Mutating a minibinder against a Pediococcus esterase domain

The target is an SGNH hydrolase-type esterase domain-containing protein from Pediococcus.

Target sequence: MAQTEYIETSANGIFSGVYFMGRWVKKTVANQTTMYTTNLGAAFLLMTKHTSCLKLKFMDTTPIARFQPEIAIFIDDRPELRFKVNEVPSELQLQSDRPHLIRFVFAGNSDSDEVWQHQQGLAITDISPKDTGQLTAVKPAGRTIAFIGDSITAGCWVLGRVPSAGYAAESNYAAQTAQQLNAVDIRIAYSAAGLLRYGTGGVPAAPRFVKYVDFETKAPQLQPDLLVVNLGTNDRKLPSVLFETQFFSFIKELKQLFPKASLNVIIPFNQSFAQELRHLAKQDAQIHLIETQDWPITFTDGAHPDLNGSKIIAQHLTTALKHYYGTDYFKNQLHRGLF

Starting minibinder sequence: MMTLRELYEEVRSFYDEFRDDMDDDTLRGFRYLMRNIRQELAEGEEDVDLGDAVHLLQQLEDLAKKMDDDQRRLLRRMARRFAGSNPLLAAYYR

Computed backbone of the complex, before any changes:
Amino acid sequence: MAQTEYIETSANGIFSGVYFMGRWVKKTVANQTTMYTTNLGAAFLLMTKHTSCLKLKFMDTTPIARFQPEIAIFIDDRPELRFKVNEVPSELQLQSDRPHLIRFVFAGNSDSDEVWQHQQGLAITDISPKDTGQLTAVKPAGRTIAFIGDSITAGCWVLGRVPSAGYAAESNYAAQTAQQLNAVDIRIAYSAAGLLRYGTGGVPAAPRFVKYVDFETKAPQLQPDLLVVNLGTNDRKLPSVLFETQFFSFIKELKQLFPKASLNVIIPFNQSFAQELRHLAKQDAQIHLIETQDWPITFTDGAHPDLNGSKIIAQHLTTALKHYYGTDYFKNQLHRGLF
Amino acid sequence: MMTLRELYEEVRSFYDEFRDDMDDDTLRGFRYLMRNIRQELAEGEEDVDLGDAVHLLQQLEDLAKKMDDDQRRLLRRMARRFAGSNPLLAAYYR
């Protein structure tokens, strides 16, 4: 298994020594200041020093939910730990006070979570070392990639068709592509959403959800190097002319929102709107179109890639991106930071 | 043809007239619809996103299905008049 290379960076949230990867905002929830997100795949990363214990506190935004949201925890090369958010230990034992690299990922939630209208996202109120320990913010050493999509990009049902527990935002195709490229992963994706169709939990269509993280909360201003758009599956029953009109407008909006990013568009894996996307890409040389028809993807339910299908997608997508940009483009910045 | 502001006014008038006949889920549905229209109006009527318009039309149809025949016809007429303001939507929601 390829491992992502990490570098030291500045903390970018309210907690010392923590790097927040993805769309995180400072938000007051129930009169407490939190770091907050509604995106599966959003993550935070840190390296510990001189402590064998990390203190953690999440706010319960879904107290009565049948299927609690889940977080994945990676400590060094150890096997993945996975918890319901309301069962994460308040004191995570590291079992040594040597430096530990720790990555936390918002791994799964339920279609019943009202992330948009009732603000049932992931909220964190404490991340701190125990005693006199220290934390250092770290991030992946490579480019920054924003993955814009729907349930497939969010990590729905990678592990099975089970709410929360069957999701794996930490190991779906976007996560695996980012890992292979040593990339910072900005996940901008919501279940059932499209360019025209609203998603579950009251999530609007993509033109609005790229600008907000819930109905009233603006998204942070991030500057990705690349956009990877995978949308259209959920719009498949709508007329082609509506989809083409909306996609054209959406591309213009993305160029305004992310003026330095290079634009890549994946043809949905079920080939929804493939002809329309080919036509749009022919009209705009700035669009790098990624054909998917021949990819031997395996699926949990015929629509959502499983873990093996996610690996297949990541291998092909990585190859396609390296074809467009060259392998040297994706070399990590460790060599640039040596002096 | 109906502007987004005219749609808001007609939906609000319908809600005010018939709210005593509605259950709690229907009341919440209308309040959610009216809030969505207000958010779009704050962004300017000329800039209504196609996805938002499609969603508004679906919300109207979902609410219409919960009403009696006369009320349903009123809501569906609103939807057709609003869709008629955009040739792409008019062809789809005729």

Every structure and outcome here reflects a prediction model's view of the interface, not a laboratory measurement.

Mutant 1. Q: What does p.Glu40Phe, in helix 2, do to the starting binder? A: Predicted binding is improved. Glu40 forms a salt bridge with target Arg208, whereas Phe40 rests against that arginine. An aromatic ring can lie along an arginine's aliphatic stem or flat guanidinium group. Binder Glu43 and Asp52 already pair with the charge, so a ring may add more than another carboxylate does. This mutant becomes the parent sequence.

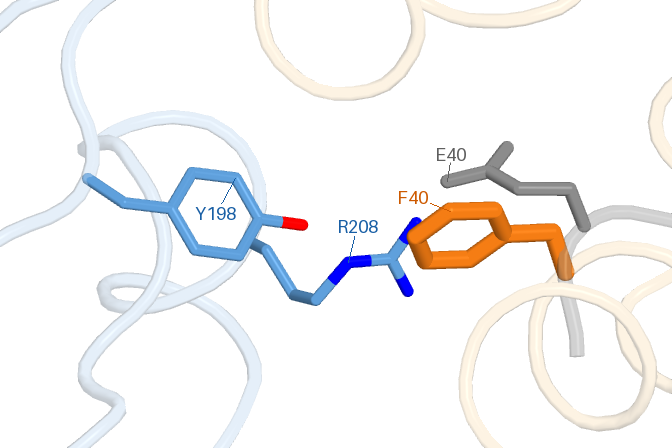
The p.Glu40Phe site with target Tyr198 and Arg208, showing the old side chain in gray, the new one in orange and target residues in blue. Dashes in these pictures mark polar contacts in a single prediction; some don't hold up in repeat predictions, and the text doesn't count them.

Mutant 2. Q: How does p.Asp52Glu, in helix 3, compare with the parent sequence? A: It is inferior by the score. Asp52 hydrogen-bonds to target Tyr198 and forms a salt bridge with target Arg208, but Glu52 only grazes them. Binder Arg35 also loses contact with target Phe215. Since the charge is the same, the extra methylene probably carries the carboxylate past the spot where it can serve both partners. Asp52 stays.

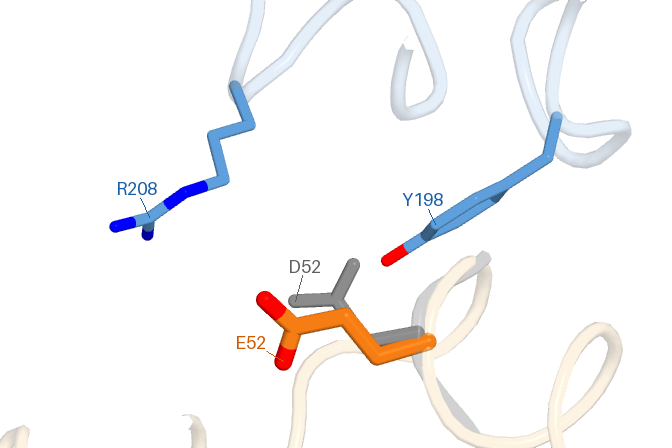
The p.Asp52Glu site with target Tyr198 and Arg208.

Mutant 3. Q: What follows from p.Glu43Leu/p.Leu50Tyr/p.Asp52Ser, spanning helices 2 and 3? A: The mutant is far less likely to bind, by the model. In the parent sequence, Glu43 and Asp52 pair with target Arg208, Asp52 also bonds to target Tyr198, and Leu50 lies against target Thr245. The mutant cannot be placed reliably, so its contacts are unknown. Removing two acidic partners of the arginine is a plausible cause, though the bulkier tyrosine could also contribute. None of the three mutations is kept.

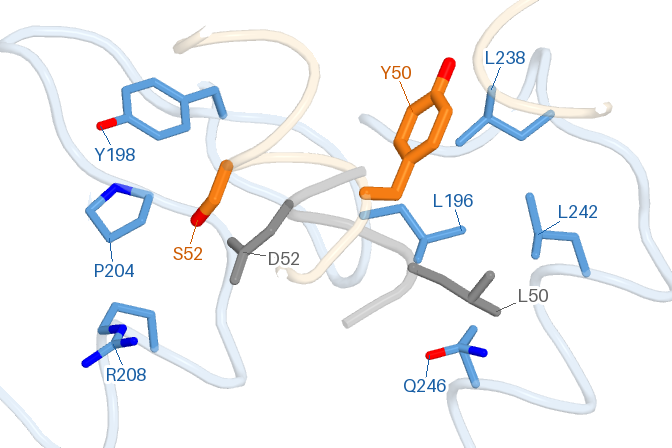
The p.Leu50Tyr/p.Asp52Ser sites with target Leu196, Tyr198, Pro204, Arg208, Leu238, Leu242 and Gln246.

Mutant 4. Q: How does p.Asn36Val, in helix 2, fare? A: It is predicted to bind more tightly. Both Asn36 and Val36 merely brush target Gln117, and the differences lie elsewhere. Binder Gln39 gains a hydrogen bond to Gln117 and settles against target Phe215, giving up its bond to that residue's backbone. Binder Glu45 gains a salt bridge with target Arg208, while binder Arg35 leaves Phe215 and binder Leu50 leaves target Thr245. The nonpolar valine may act indirectly, by adjusting how helix 2 sits. Val36 joins the parent sequence.

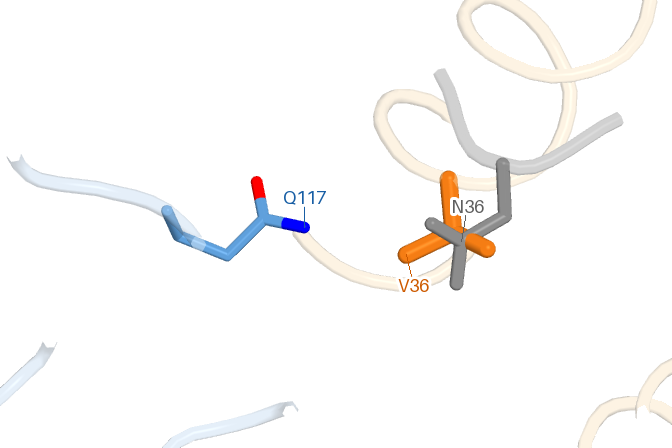
The p.Asn36Val site with target Gln117.

Mutant 5. Q: What is the effect of p.His55Phe, in helix 3? A: Predicted binding is greatly reduced. Either ring lies against target Tyr198, so that contact alone does not explain the drop. Binder Arg35 and Gln39 both lose their hydrogen bonds to target Gln117, although Gln39 regains the backbone of target Phe215 and binder Leu50 returns to target Thr245. The larger, nonpolar ring may nudge the binder into a less favorable position. His55 is retained.

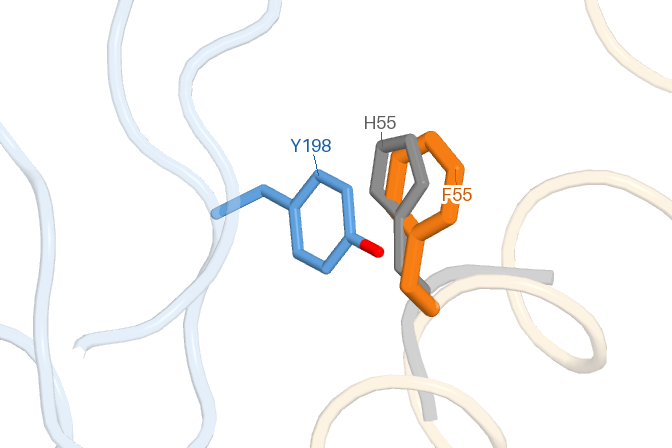
The p.His55Phe site with target Tyr198.

Mutant 6. Q: How does the model judge p.Val36Ser, in helix 2? A: The mutant is predicted to bind more weakly. Val36 is just within reach of target Gln117, while Ser36 has no consistent partner on the target. Binder Gln39 loses both its bond to Gln117 and its contact with target Phe215, and binder Leu50 comes away from target Leu196. With valine ahead of both asparagine and serine, a nonpolar side chain here seems to support the contacts of its neighbors. The parent sequence keeps Val36.

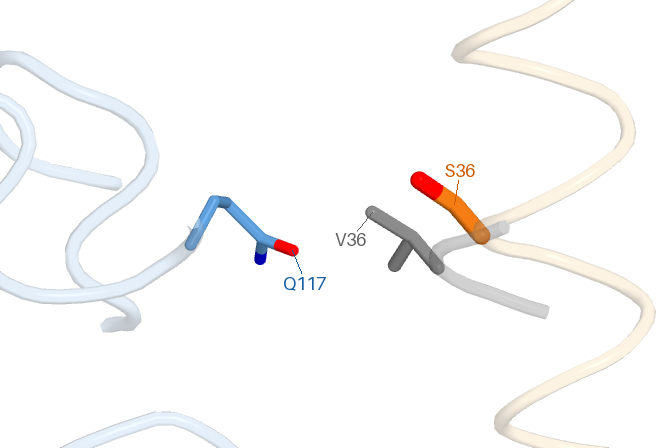
The p.Val36Ser site with target Gln117.

Mutant 7. Q: Where does p.Arg35Leu/p.Gln39Thr/p.Leu88Ile, in helices 2 and 5, stand? A: By the score, it is far inferior. Arg35 and Gln39 each hydrogen-bond to target Gln117, and Gln39 also meets target Phe215. Leu35 only skims Gln117, and the short Thr39 makes no lasting contact. Ile88, like Leu88, sits against target Leu242 and Thr245. The loss of long polar side chains from helix 2 is therefore the likelier cause, although the mutations are not tested separately. All three are discarded.

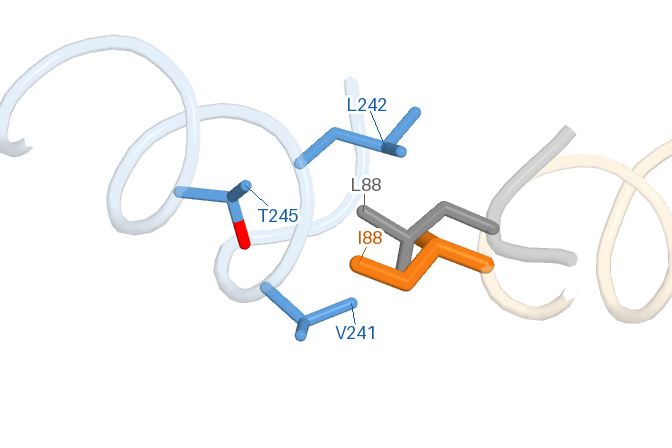
The p.Leu88Ile site with target Val241, Leu242 and Thr245.

Mutant 8. Q: What happens with p.Phe40Trp/p.Glu45Gln/p.Leu88Gly, in helix 2, the following loop and helix 5? A: Binding becomes much less likely, by the model. In the parent sequence, Phe40 and Glu45 engage target Arg208, and Leu88 covers target Leu242 and Thr245. The model finds no dependable arrangement for the mutant. Tryptophan adds bulk, glutamine removes a charge, and glycine removes a hydrophobic side chain while tending to loosen a helix. Any of these could matter, and the parent sequence stays as it is.

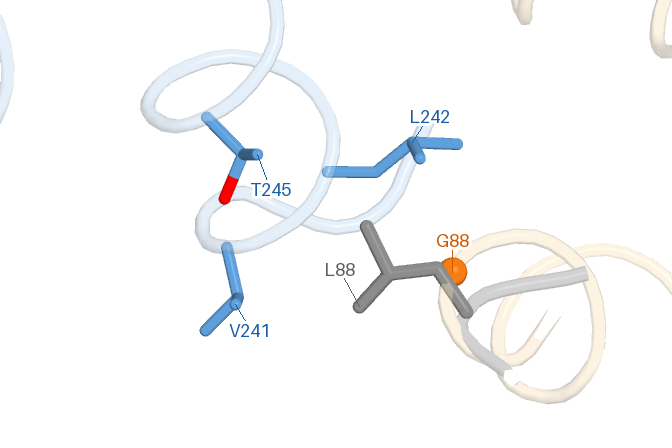
The p.Leu88Gly site with target Val241, Leu242 and Thr245.

Mutant 9. Q: What does p.Leu88Trp, in helix 5, do? A: It reduces predicted binding. Leu88 contacts target Leu242 and Thr245, whereas Trp88 keeps Thr245 but trades Leu242 for target Val241. The broad, rigid indole probably fits this helical surface less well than leucine does, so more hydrophobic bulk need not help. Leu88 remains.

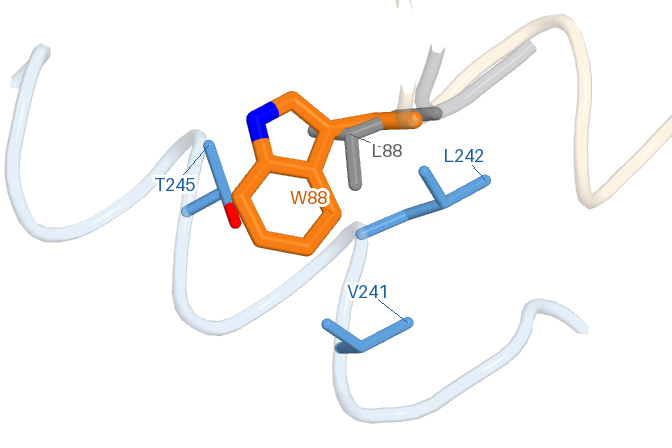
The p.Leu88Trp site with target Val241, Leu242 and Thr245.

Mutant 10. Q: How does p.Gly51Ser/p.Arg72Ala/p.Ala91Leu, in helices 3, 4 and 5, compare? A: It is superior by the score. Gly51 only brushes target Leu196, Tyr198 and Gln246, while Ser51 makes firm contact with Leu196. Ala91 has no regular partner, but Leu91 reaches target Leu242, a natural hydrophobic match. Neither Arg72 nor Ala72 engages the target consistently. The added packing at positions 51 and 91 could explain the gain, but no single mutation can be credited. All three enter the parent sequence.

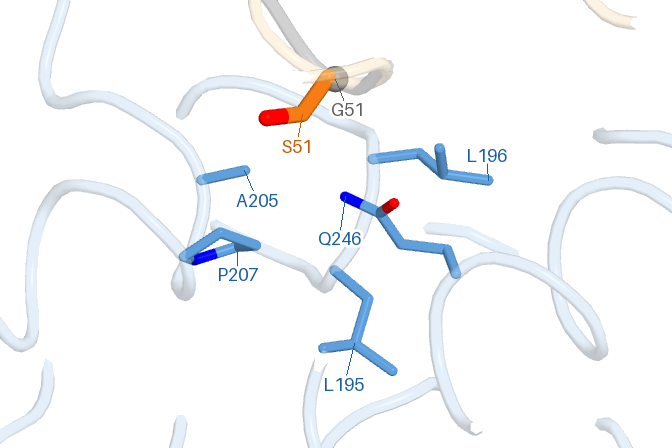
The p.Gly51Ser site with target Leu195, Leu196, Ala205, Pro207 and Gln246.

Mutant 11. Q: What comes of p.Ser85Thr, in helix 4? A: Predicted binding is essentially unchanged. Neither side chain maintains contact with the target, so the added methyl group presumably has little to act on. Ser85 stays.

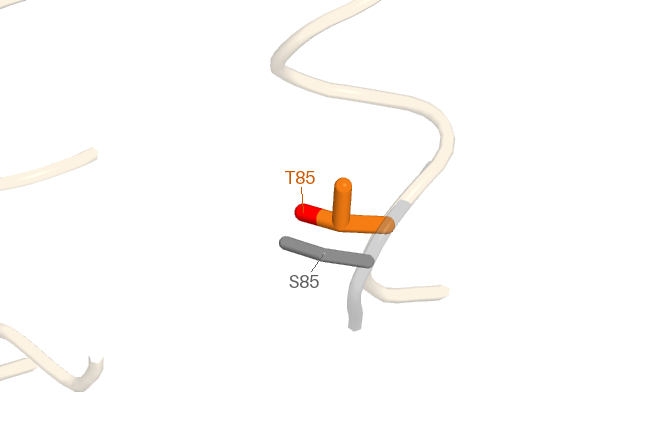
The p.Ser85Thr site, with no target residue near enough to be drawn.

Mutant 12. Q: How does p.Arg12Lys, in helix 1, fare? A: It is about level with the parent sequence by the score. Both residues lie away from the interface and carry a positive charge, which probably makes the exchange neutral. Arg12 stays.

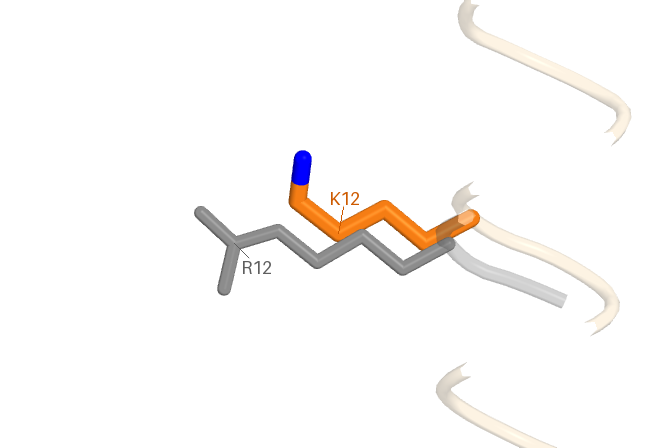
The p.Arg12Lys site, with no target residue near enough to be drawn.

Mutant 13. Q: What results from p.Gln39Ile/p.Asp49Asn/p.Asp52Ile, in helix 2, the following loop and helix 3? A: The mutant is predicted to bind far more weakly. Ile39 lacks the bond from Gln39 to target Gln117 and only grazes target Arg208 and Phe215. Asp49 lies against target Pro207 and hydrogen-bonds to target Gln246, but Asn49 hardly reaches either. Ile52 loses the links from Asp52 to target Tyr198 and Arg208. Binder Leu50 also leaves target Leu196, while binder Tyr92 picks up target Pro239. Losing several polar anchors together probably explains the drop, though their shares cannot be separated. None of the mutations is carried forward.

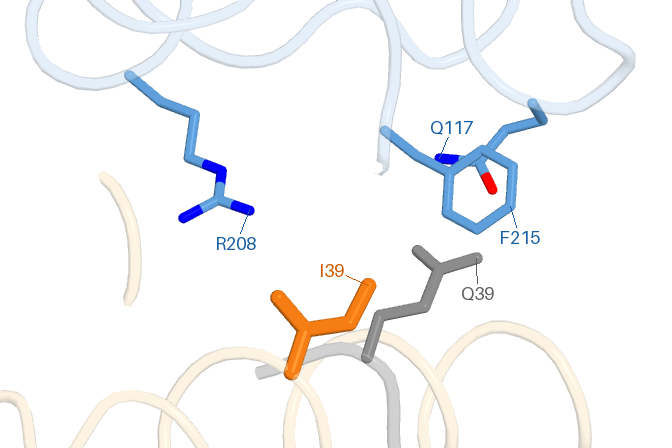
The p.Gln39Ile site with target Gln117, Arg208 and Phe215.

Mutant 14. Q: What does p.Asp52Glu do in the current parent sequence? A: Predicted binding is sharply reduced. Both the hydrogen bond to target Tyr198 and the salt bridge with target Arg208 disappear, leaving Glu52 faintly touching Tyr198. Binder Gln39, Phe40 and Asp49 lose their packing against target Phe215, Arg208 and Pro207, respectively. Binder Leu50 and Tyr92 gain contacts with target Leu242 and Pro239, which do not compensate. As in mutant 2, side-chain length appears to matter as well as charge. Asp52 is retained.

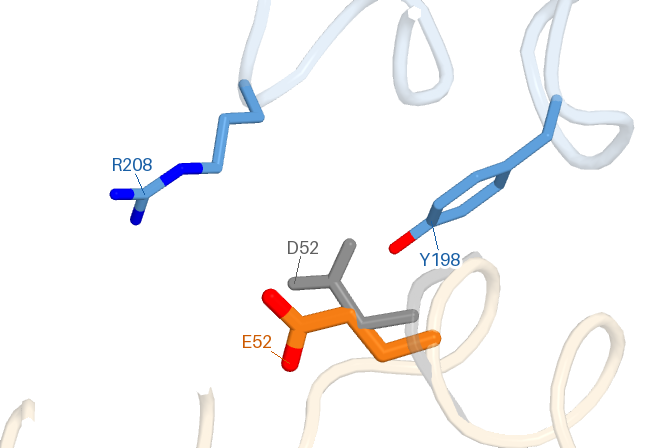
The p.Asp52Glu site with target Tyr198 and Arg208.

Mutant 15. Q: How does the model judge p.Ser51Glu, in helix 3? A: This mutant is far less likely to bind, by the model. Ser51 contacts target Leu196, and Glu51 adds target Ala205 and Pro207 and a hydrogen bond to target Gln246. Binder Val54 also gains target Leu196 and Leu238, and binder Tyr92 gains target Pro239. However, binder Arg35 and Gln39 lose their bonds to target Gln117, and Gln39 leaves target Phe215. A long, charged side chain in this largely nonpolar spot may be costly to bury and may tip helix 2 away. Ser51 stays.

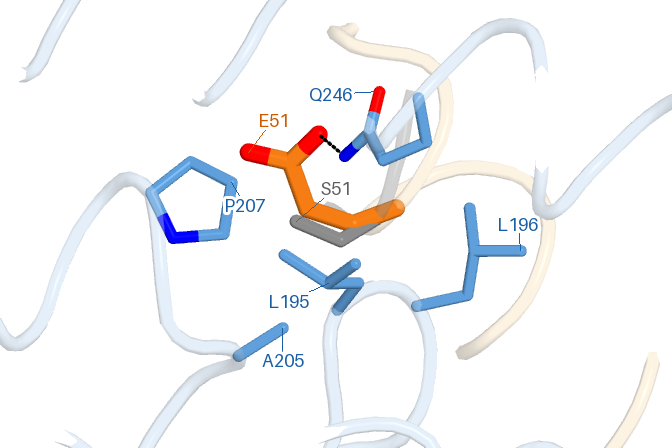
The p.Ser51Glu site with target Leu195, Leu196, Ala205, Pro207 and Gln246.

The best design overall is mutant 10, which carries p.Asn36Val/p.Glu40Phe/p.Gly51Ser/p.Arg72Ala/p.Ala91Leu relative to the start. It is far superior to the starting binder by the score, and its interface is predicted with confidence.

Final sequence: MMTLRELYEEVRSFYDEFRDDMDDDTLRGFRYLMRVIRQFLAEGEEDVDLSDAVHLLQQLEDLAKKMDDDQARLLRRMARRFAGSNPLLALYYR

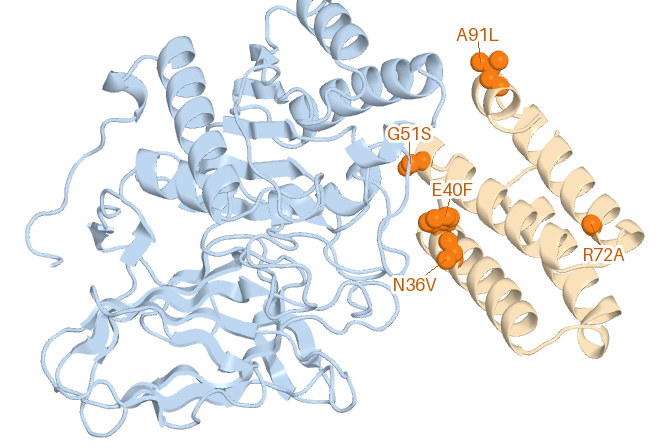
The final complex, with the target in pale blue, the binder in pale orange and side chains that differ from the start as orange spheres.

The predictions favor a binder that surrounds target Arg208 with acidic residues at 43, 45 and 52 and a phenylalanine at 40. Position 52 is best as aspartate, which also bonds to target Tyr198, with binder His55 against the same tyrosine. Near target Gln117, the favored arrangement has the long polar side chains of binder Arg35 and Gln39 making hydrogen bonds, binder Tyr32 packed alongside and valine at 36. Binder Asp49 holds target Pro207 and Gln246, while binder Leu50 and a small residue at 51 meet target Leu196. In helix 5, leucines at 88 and 91 and tyrosine at 92 cover the mostly hydrophobic patch of target Leu238, Val241, Leu242 and Thr245.

The predictions disfavor glutamate at binder position 51 or 52, phenylalanine at 55, tryptophan at 88, serine at 36, and removing several polar anchors at once. Conservative swaps at 12 and 85 make little difference, and new contacts are not expected to help if they come at the cost of the hydrogen bonds to target Gln117.